The target was a bacterial rhodanese domain-containing protein.

Target sequence: MYEITPAEAKARLEAGEAKLIDVRERVEWETARIEGSELVPMGDLRQELQRLEALAEESLLVIVCHHGVRSLRVVNWLRSQGVDNCVSMAGGIERWSTQVDAAVPRY

Starting antibody Fv, with heavy (HC) and light (LC) chains each numbered sequentially: VH: QVQLVQSGAEVKKPGSSVKVSCKASGGNFSKSDDSWVRQAPGQGLEWMGSIELGLGFENYAQKFQGRVTITADESTSTAYMELSSLRSEDTAVYYCARSYNDFFYHWGQGTLVTVSS VL: DIQMTQSPSSVSASVGDRVTITCRASQGVYGYINWYQQKPGKAPKLLIYAADNLESGVPSRFSGSGSGTDFTLTISSLQPEDFATYYCQQDGLPQTFGQGTKVEIK

Co-folded model of the target and the binder:
Amino acid sequence: MYEITPAEAKARLEAGEAKLIDVRERVEWETARIEGSELVPMGDLRQELQRLEALAEESLLVIVCHHGVRSLRVVNWLRSQGVDNCVSMAGGIERWSTQVDAAVPRY
Amino acid sequence: QVQLVQSGAEVKKPGSSVKVSCKASGGNFSKSDDSWVRQAPGQGLEWMGSIELGLGFENYAQKFQGRVTITADESTSTAYMELSSLRSEDTAVYYCARSYNDFFYHWGQGTLVTVSS
Amino acid sequence: DIQMTQSPSSVSASVGDRVTITCRASQGVYGYINWYQQKPGKAPKLLIYAADNLESGVPSRFSGSGSGTDFTLTISSLQPEDFATYYCQQDGLPQTFGQGTKVEIK
């Protein structure tokens, strides 16, 4: 399973079973973000790989970007590196805003 | 606005290789995906592969696996597609397309590669 | 791999006609469906992203819809400048394109 819906992601986060990793740029993060998410911009992922691997041992990593395309590619990459406990949030922040939490702005 | 400029047309002999470049003016290199799509005369669009530029992570269509190599040079904001063991059916226009904000591909002007004896 | 099948292969229509192009995926698409317009001698141009979102600067007569395996591009009132070939694309990995639909103006 490579993807998770925003609704299912919310349920897992509220249960303490998942961590939300946002791979967008800081300027996008400052414009709109999911409360409780951790910002790890795309260009930093190689440096953060060991830490993300350790986090994935404890929790499902839910990777998010603006629309879900880049986050899916990040999941493909993470799994190629041996980090298997990760999924992409389908539709990204955009779908989260429209389906889960309207307080998160669209941009 | 991202502008993509590709290298010029090439005429190649069967069995040789071609390397097409795609240089961006603008955009954020490390946050971009560079995809290569070709179009034979009178035919549709065919995805060849892509590279996630920030990660250096490549994906190739199965048809081209082993013949195509996509690379990038961050210092010049340039991506390259090299296709080896050329055949006459590889005659096509080769496009680069570079994503911005996930879905907003900007396309290069295309590079005609003609493979003939 | 997800295969994309477009129909019709071509359509001949008059200015003002409503044109509908369909794209069917061989299995459920977990990436996104995008639509492109390509005029002769030009690179493709993005019209619709993520099934139903209109790209900036694209006329509102273009719209997209669909989910699961069935997707549609609609031109509500065909204009002379809409003579082109249209492609759907699923942008998962590997990416795949439909075979294209040529729209000809009578």

All structures and effects on binding were computed by a predictive model rather than measured.

Round 1 combined HC L55F, HC D102P and LC Y49W. HC L55 had rested against target M42, L45 and W77, HC D102 had hydrogen-bonded to the target H67 backbone and touched V69 and R70, and LC Y49 had grazed target H67. Predicted binding strength was far lower than for the parent, the starting design. No reliable pose emerged. Proline cannot reproduce aspartate's side-chain hydrogen bonds, which may have contributed.

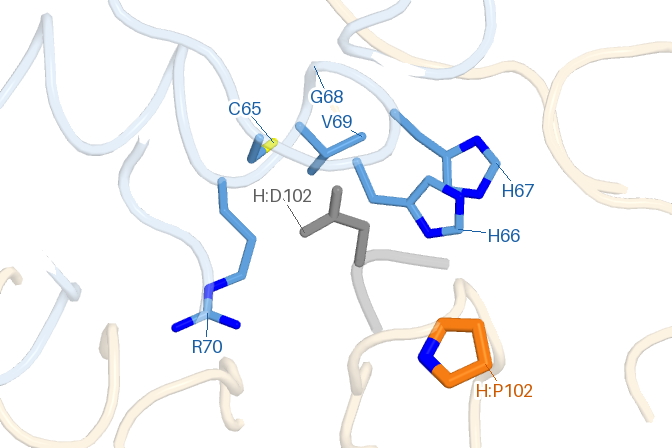
HC D102P overlaid on the parent's pose near target H67, V69 and R70, with the old side chain gray, the new orange and target residues blue. Dashes in these pictures mark polar contacts in a single prediction; the discussion ignores those that don't recur across predictions.

Round 2 introduced HC E52Y, HC D102Q and LC Y30H. HC E52 had contacted target M42, HC D102 the target H67–R70 segment, and LC Y30, marginally, target E3 and L72. The modelled interaction was essentially unaffected in strength, and the parent was retained. In a shifted pose, HC Y52 met target R73, HC Q102 only brushed target V69, and LC H30 reached target Y2 and N76. These contacts may have offset those lost.

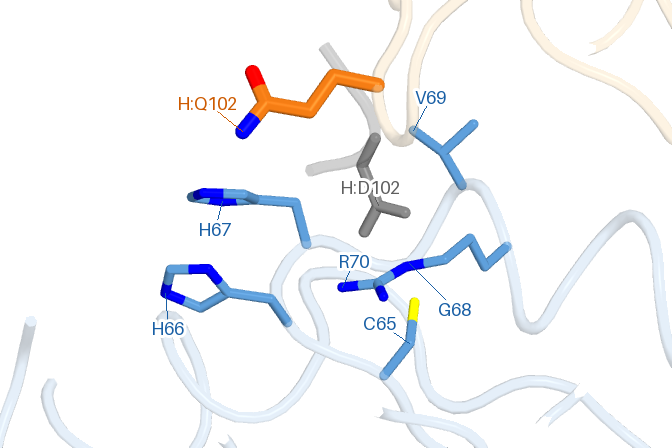
HC D102Q beside target H67, V69 and R70.

Round 3 tested HC L55F, HC F103Y and LC Y30A. HC L55 had covered the target's M42/L45/W77 patch, HC F103 had lain against target H67 and V69, and LC Y30 had been peripheral. The variant was predicted to attach less firmly than the parent. Its placement was uncertain, although phenylalanine may have fitted the patch less well than leucine.

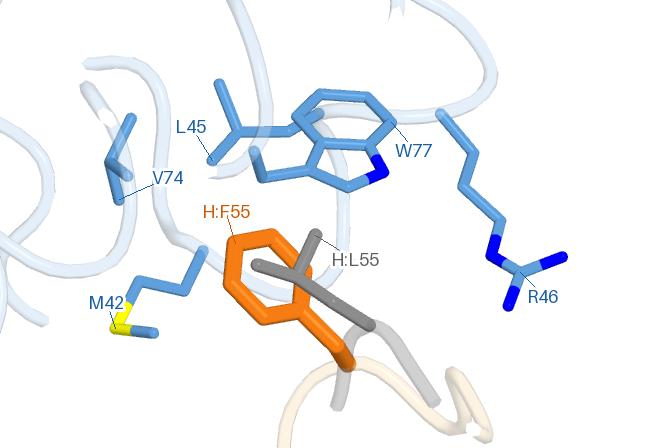
HC L55F with target M42, L45 and W77.

Round 4 paired HC L55V, on the same hydrophobic patch, with LC Y30W, near target E3 and L72. Computed binding came out weaker than for the parent. The model settled on no clear arrangement, but the shorter valine might have covered the patch incompletely.

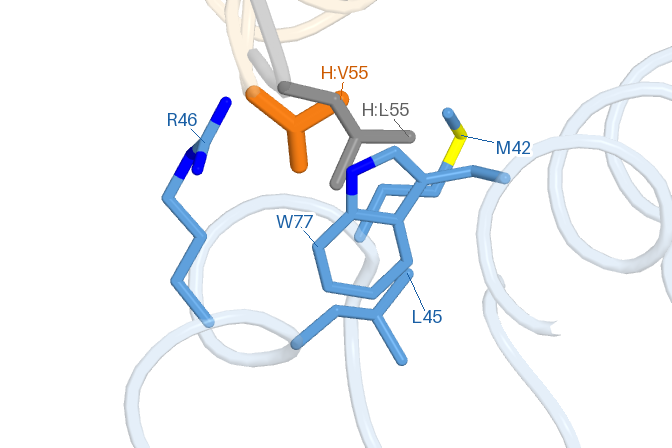
HC L55V with target M42, L45, R46 and W77.

Round 5 made HC E52L and LC G92F. The glutamate had lain against target M42, while the glycine had lacked a stable partner. Predicted binding strength was higher, and this variant became the parent. HC L52 contacted target M42 and R73, and LC F92 reached target E3 and L72. Leucine probably suited the nonpolar methionine better and phenylalanine added buried surface, though their contributions were not separated.

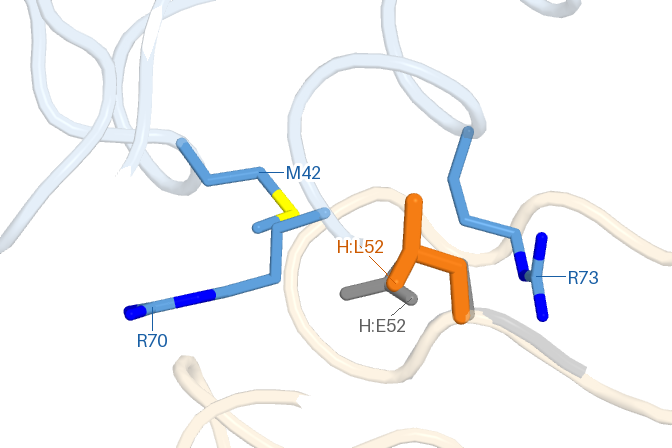
HC E52L with target M42, R70 and R73.

Round 6 introduced HC L55M, on the hydrophobic patch, and HC F103R, removing a ring from target H67 and V69. The modelled interaction suffered. HC M55 kept leucine's contacts, but HC R103 found no lasting partner, and HC N101 lost its hold on target H66 and R70. Arginine may have been poorly suited to this already basic region.

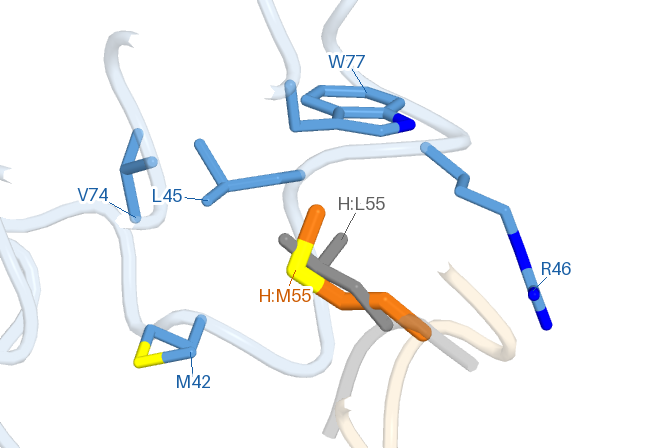
HC L55M with target M42, L45, R46 and W77.

Round 7 combined HC F57Q, N101Y and F103Y. The old residues had respectively touched target N76, W77 and S80, hydrogen-bonded to target H66 and R70, and covered target H67 and V69. The variant was expected to attach less firmly than the parent. HC Q57 retained only target W77, adding a hydrogen bond, HC Y101 moved to target E28, and HC Y103 merely skimmed the surface. Lost aromatic packing plausibly outweighed the new polar contacts.

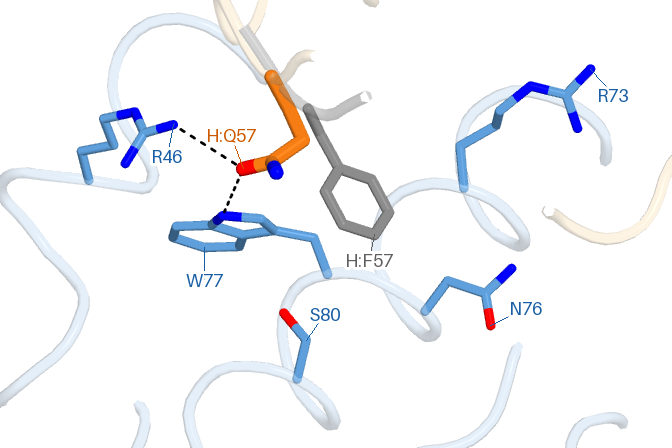
HC F57Q with target N76, W77 and S80.

Round 8 tested HC L55G, on the hydrophobic patch, with LC Y30W and Y32N. LC Y30 had contacted target E3 and A90, while LC Y32 had touched target E3, G68 and V69 and hydrogen-bonded to the G91 backbone. Computed binding came out far weaker than for the parent. No dependable pose resulted, but shrinking HC L55 and LC Y32 probably removed packing at separate sites.

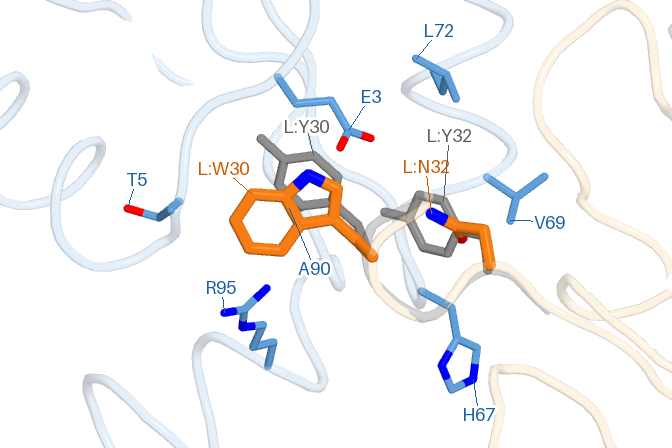
LC Y32N and Y30W overlaid on the parent's pose near target E3, V69 and A90.

Round 9 paired HC D102F with LC D91E. In the parent, HC D102 had formed a salt bridge with target R70 and hydrogen bonds to the H67 and R70 backbone, while LC D91 had formed a salt bridge with target R73. Predicted binding strength was far lower. The geometry was unresolved, but removing one carboxylate and extending the other could have disrupted pairing with both arginines.

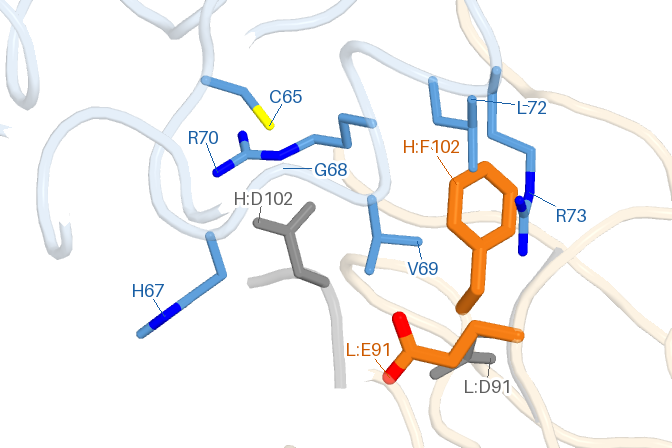
HC D102F and LC D91E overlaid on the parent's pose near target H67, R70 and R73.

Round 10 made HC S30Q, HC D102T and LC Y32L. The serine had grazed target E25 and M42, the aspartate had held target R70, and the tyrosine had covered target E3, G68 and V69. The modelled interaction suffered. The pose shifted, leaving HC Q30 unengaged, HC T102 against target V69 and R73, and LC L32 against target V69 and L72. Packing apparently failed to replace the lost salt bridge and hydrogen bonds.

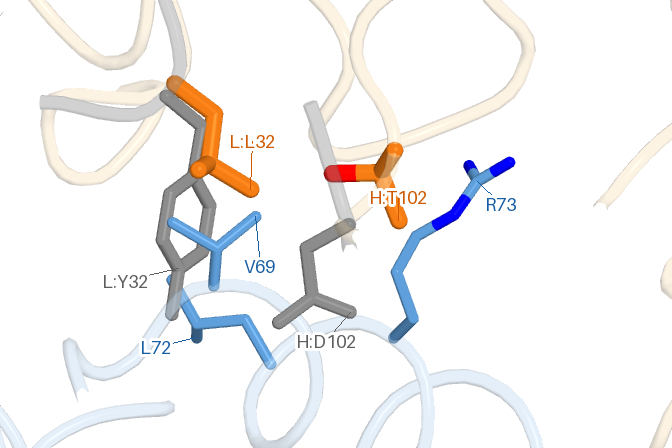
LC Y32L and HC D102T near target V69, L72 and R73, with the parent overlaid on the new pose.

Round 11 combined HC L55Y, on the hydrophobic patch, with HC Y105P and LC Y32F. HC Y105 had lightly touched target R73, and LC Y32 had hydrogen-bonded to target G91. The variant was predicted to attach far less firmly than the parent. It could not be placed reliably, leaving crowding at the patch, loop distortion by proline and the missing LC hydroxyl as possible causes.

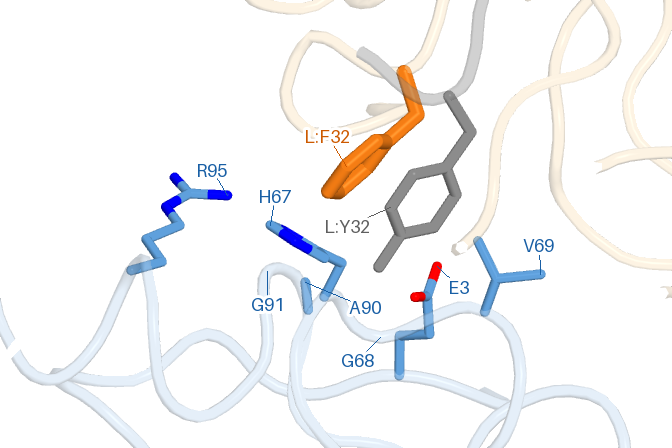
LC Y32F with target E3, G68, V69 and G91.

Round 12 introduced HC L55I and D102Y, at the hydrophobic patch and the target H67–R70 segment respectively. Computed binding came out far weaker than for the parent. HC I55 kept target L45 and W77 but lost M42. HC Y102 hydrogen-bonded to target R70 without the former salt bridge or backbone bonds, and HC N101 released target H66. A bulky neutral ring seemed a poor substitute for the compact carboxylate, although isoleucine may also have contributed.

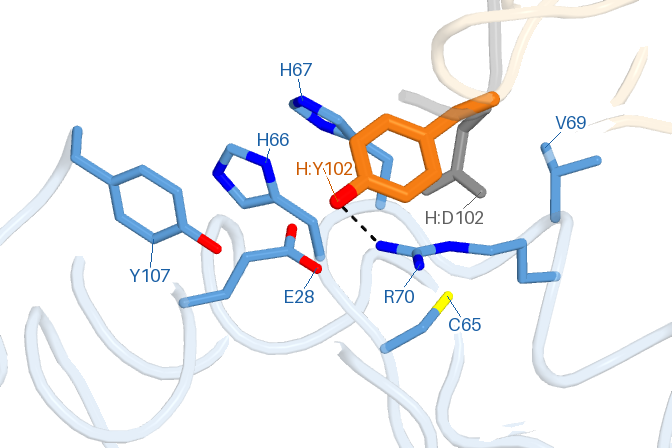
HC D102Y with target H66, H67 and R70.

Round 13 tested HC D33W, HC D102Y and LC Y30N. The aspartates had paired with target R73 and R70 respectively, and the tyrosine had touched target E3 and A90. Predicted binding strength was far lower than for the parent. No trustworthy pose was obtained, possibly because both arginines lost an acidic partner.

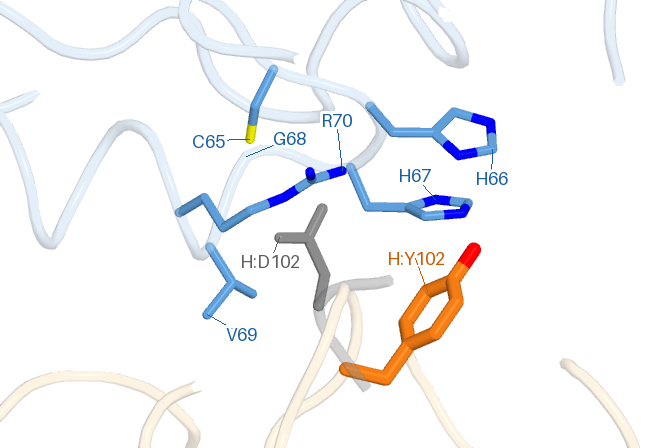
HC D102Y overlaid on the parent's pose near target H67, V69 and R70.

Round 14 made HC G56R, HC D102K and LC Y32K. The glycine had brushed target R46, the aspartate had paired with target R70, and the tyrosine had lain against target E3, G68 and V69. The modelled interaction suffered greatly. Contacts could not be assigned, but positive charges beside target R46 and R70 were probably repelled.

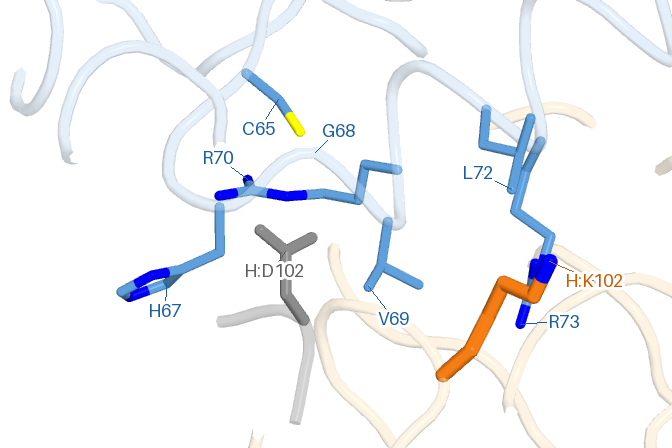
HC D102K overlaid on the parent's pose near target H67, R70 and R73.

Round 15 combined HC N101K, LC Y30D and LC G31T. The asparagine had hydrogen-bonded to target H66 and R70, the tyrosine had touched target E3 and A90, and the glycine had made no consistent contact. The variant was predicted to attach far more firmly and replaced the parent. Target R95 gained a salt bridge from LC D30 and a hydrogen bond from LC T31, whereas HC K101 only grazed target R70. Engaging R95 plausibly outweighed the lost contacts and the like charges of LC D30 and target E3, though no mutation was tested alone.

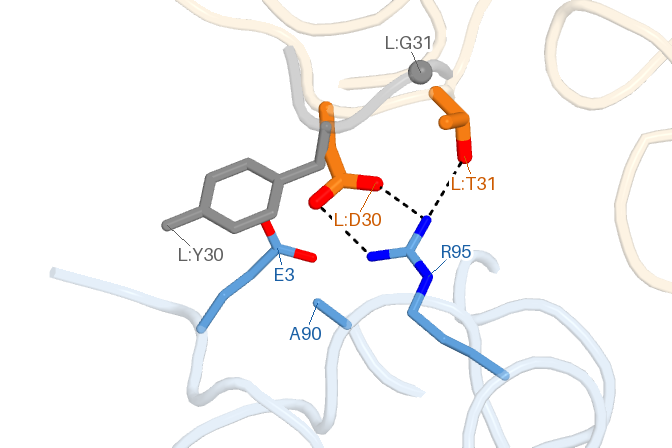
LC Y30D and G31T with target E3, A90 and R95.

The best design carried HC E52L and N101K with LC Y30D, G31T and G92F. Its interface was modelled with confidence, and its predicted binding was far stronger than at the start.

Final sequence: VH: QVQLVQSGAEVKKPGSSVKVSCKASGGNFSKSDDSWVRQAPGQGLEWMGSILLGLGFENYAQKFQGRVTITADESTSTAYMELSSLRSEDTAVYYCARSYKDFFYHWGQGTLVTVSS VL: DIQMTQSPSSVSASVGDRVTITCRASQGVDTYINWYQQKPGKAPKLLIYAADNLESGVPSRFSGSGSGTDFTLTISSLQPEDFATYYCQQDFLPQTFGQGTKVEIK

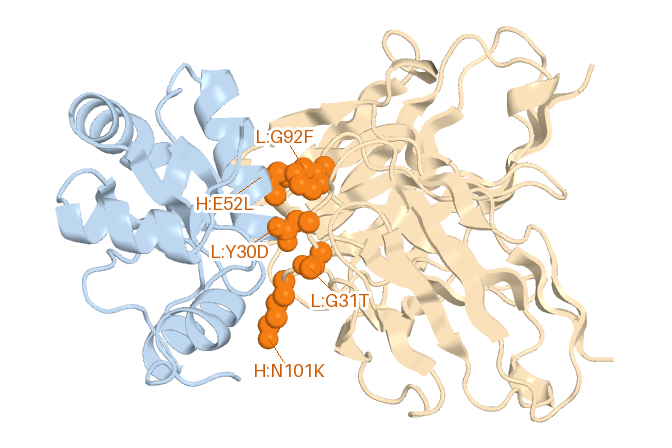
The final complex, with the target pale blue, the binder pale orange and mutated side chains as orange spheres.

Overall, the predictions favored short acidic side chains facing the target's arginines: HC D102 at R70, HC D33 and LC D91 at R73, and LC D30, alongside the polar LC T31, at R95. They also favored leucines at HC 52 and 55 around target M42, and aromatic rings at HC 57 (target W77), HC 103 (target H67 and V69), LC 32 (a tyrosine bonded to target E3 and G91) and LC 92 (target L72). They disfavored variants placing positive charge at HC 56, 102 or 103, and every variant replacing HC L55 or LC Y32. Loss of HC D102 was tolerated only once, in a shifted pose. Because mutations always came in groups, these preferences for individual positions remained inferences.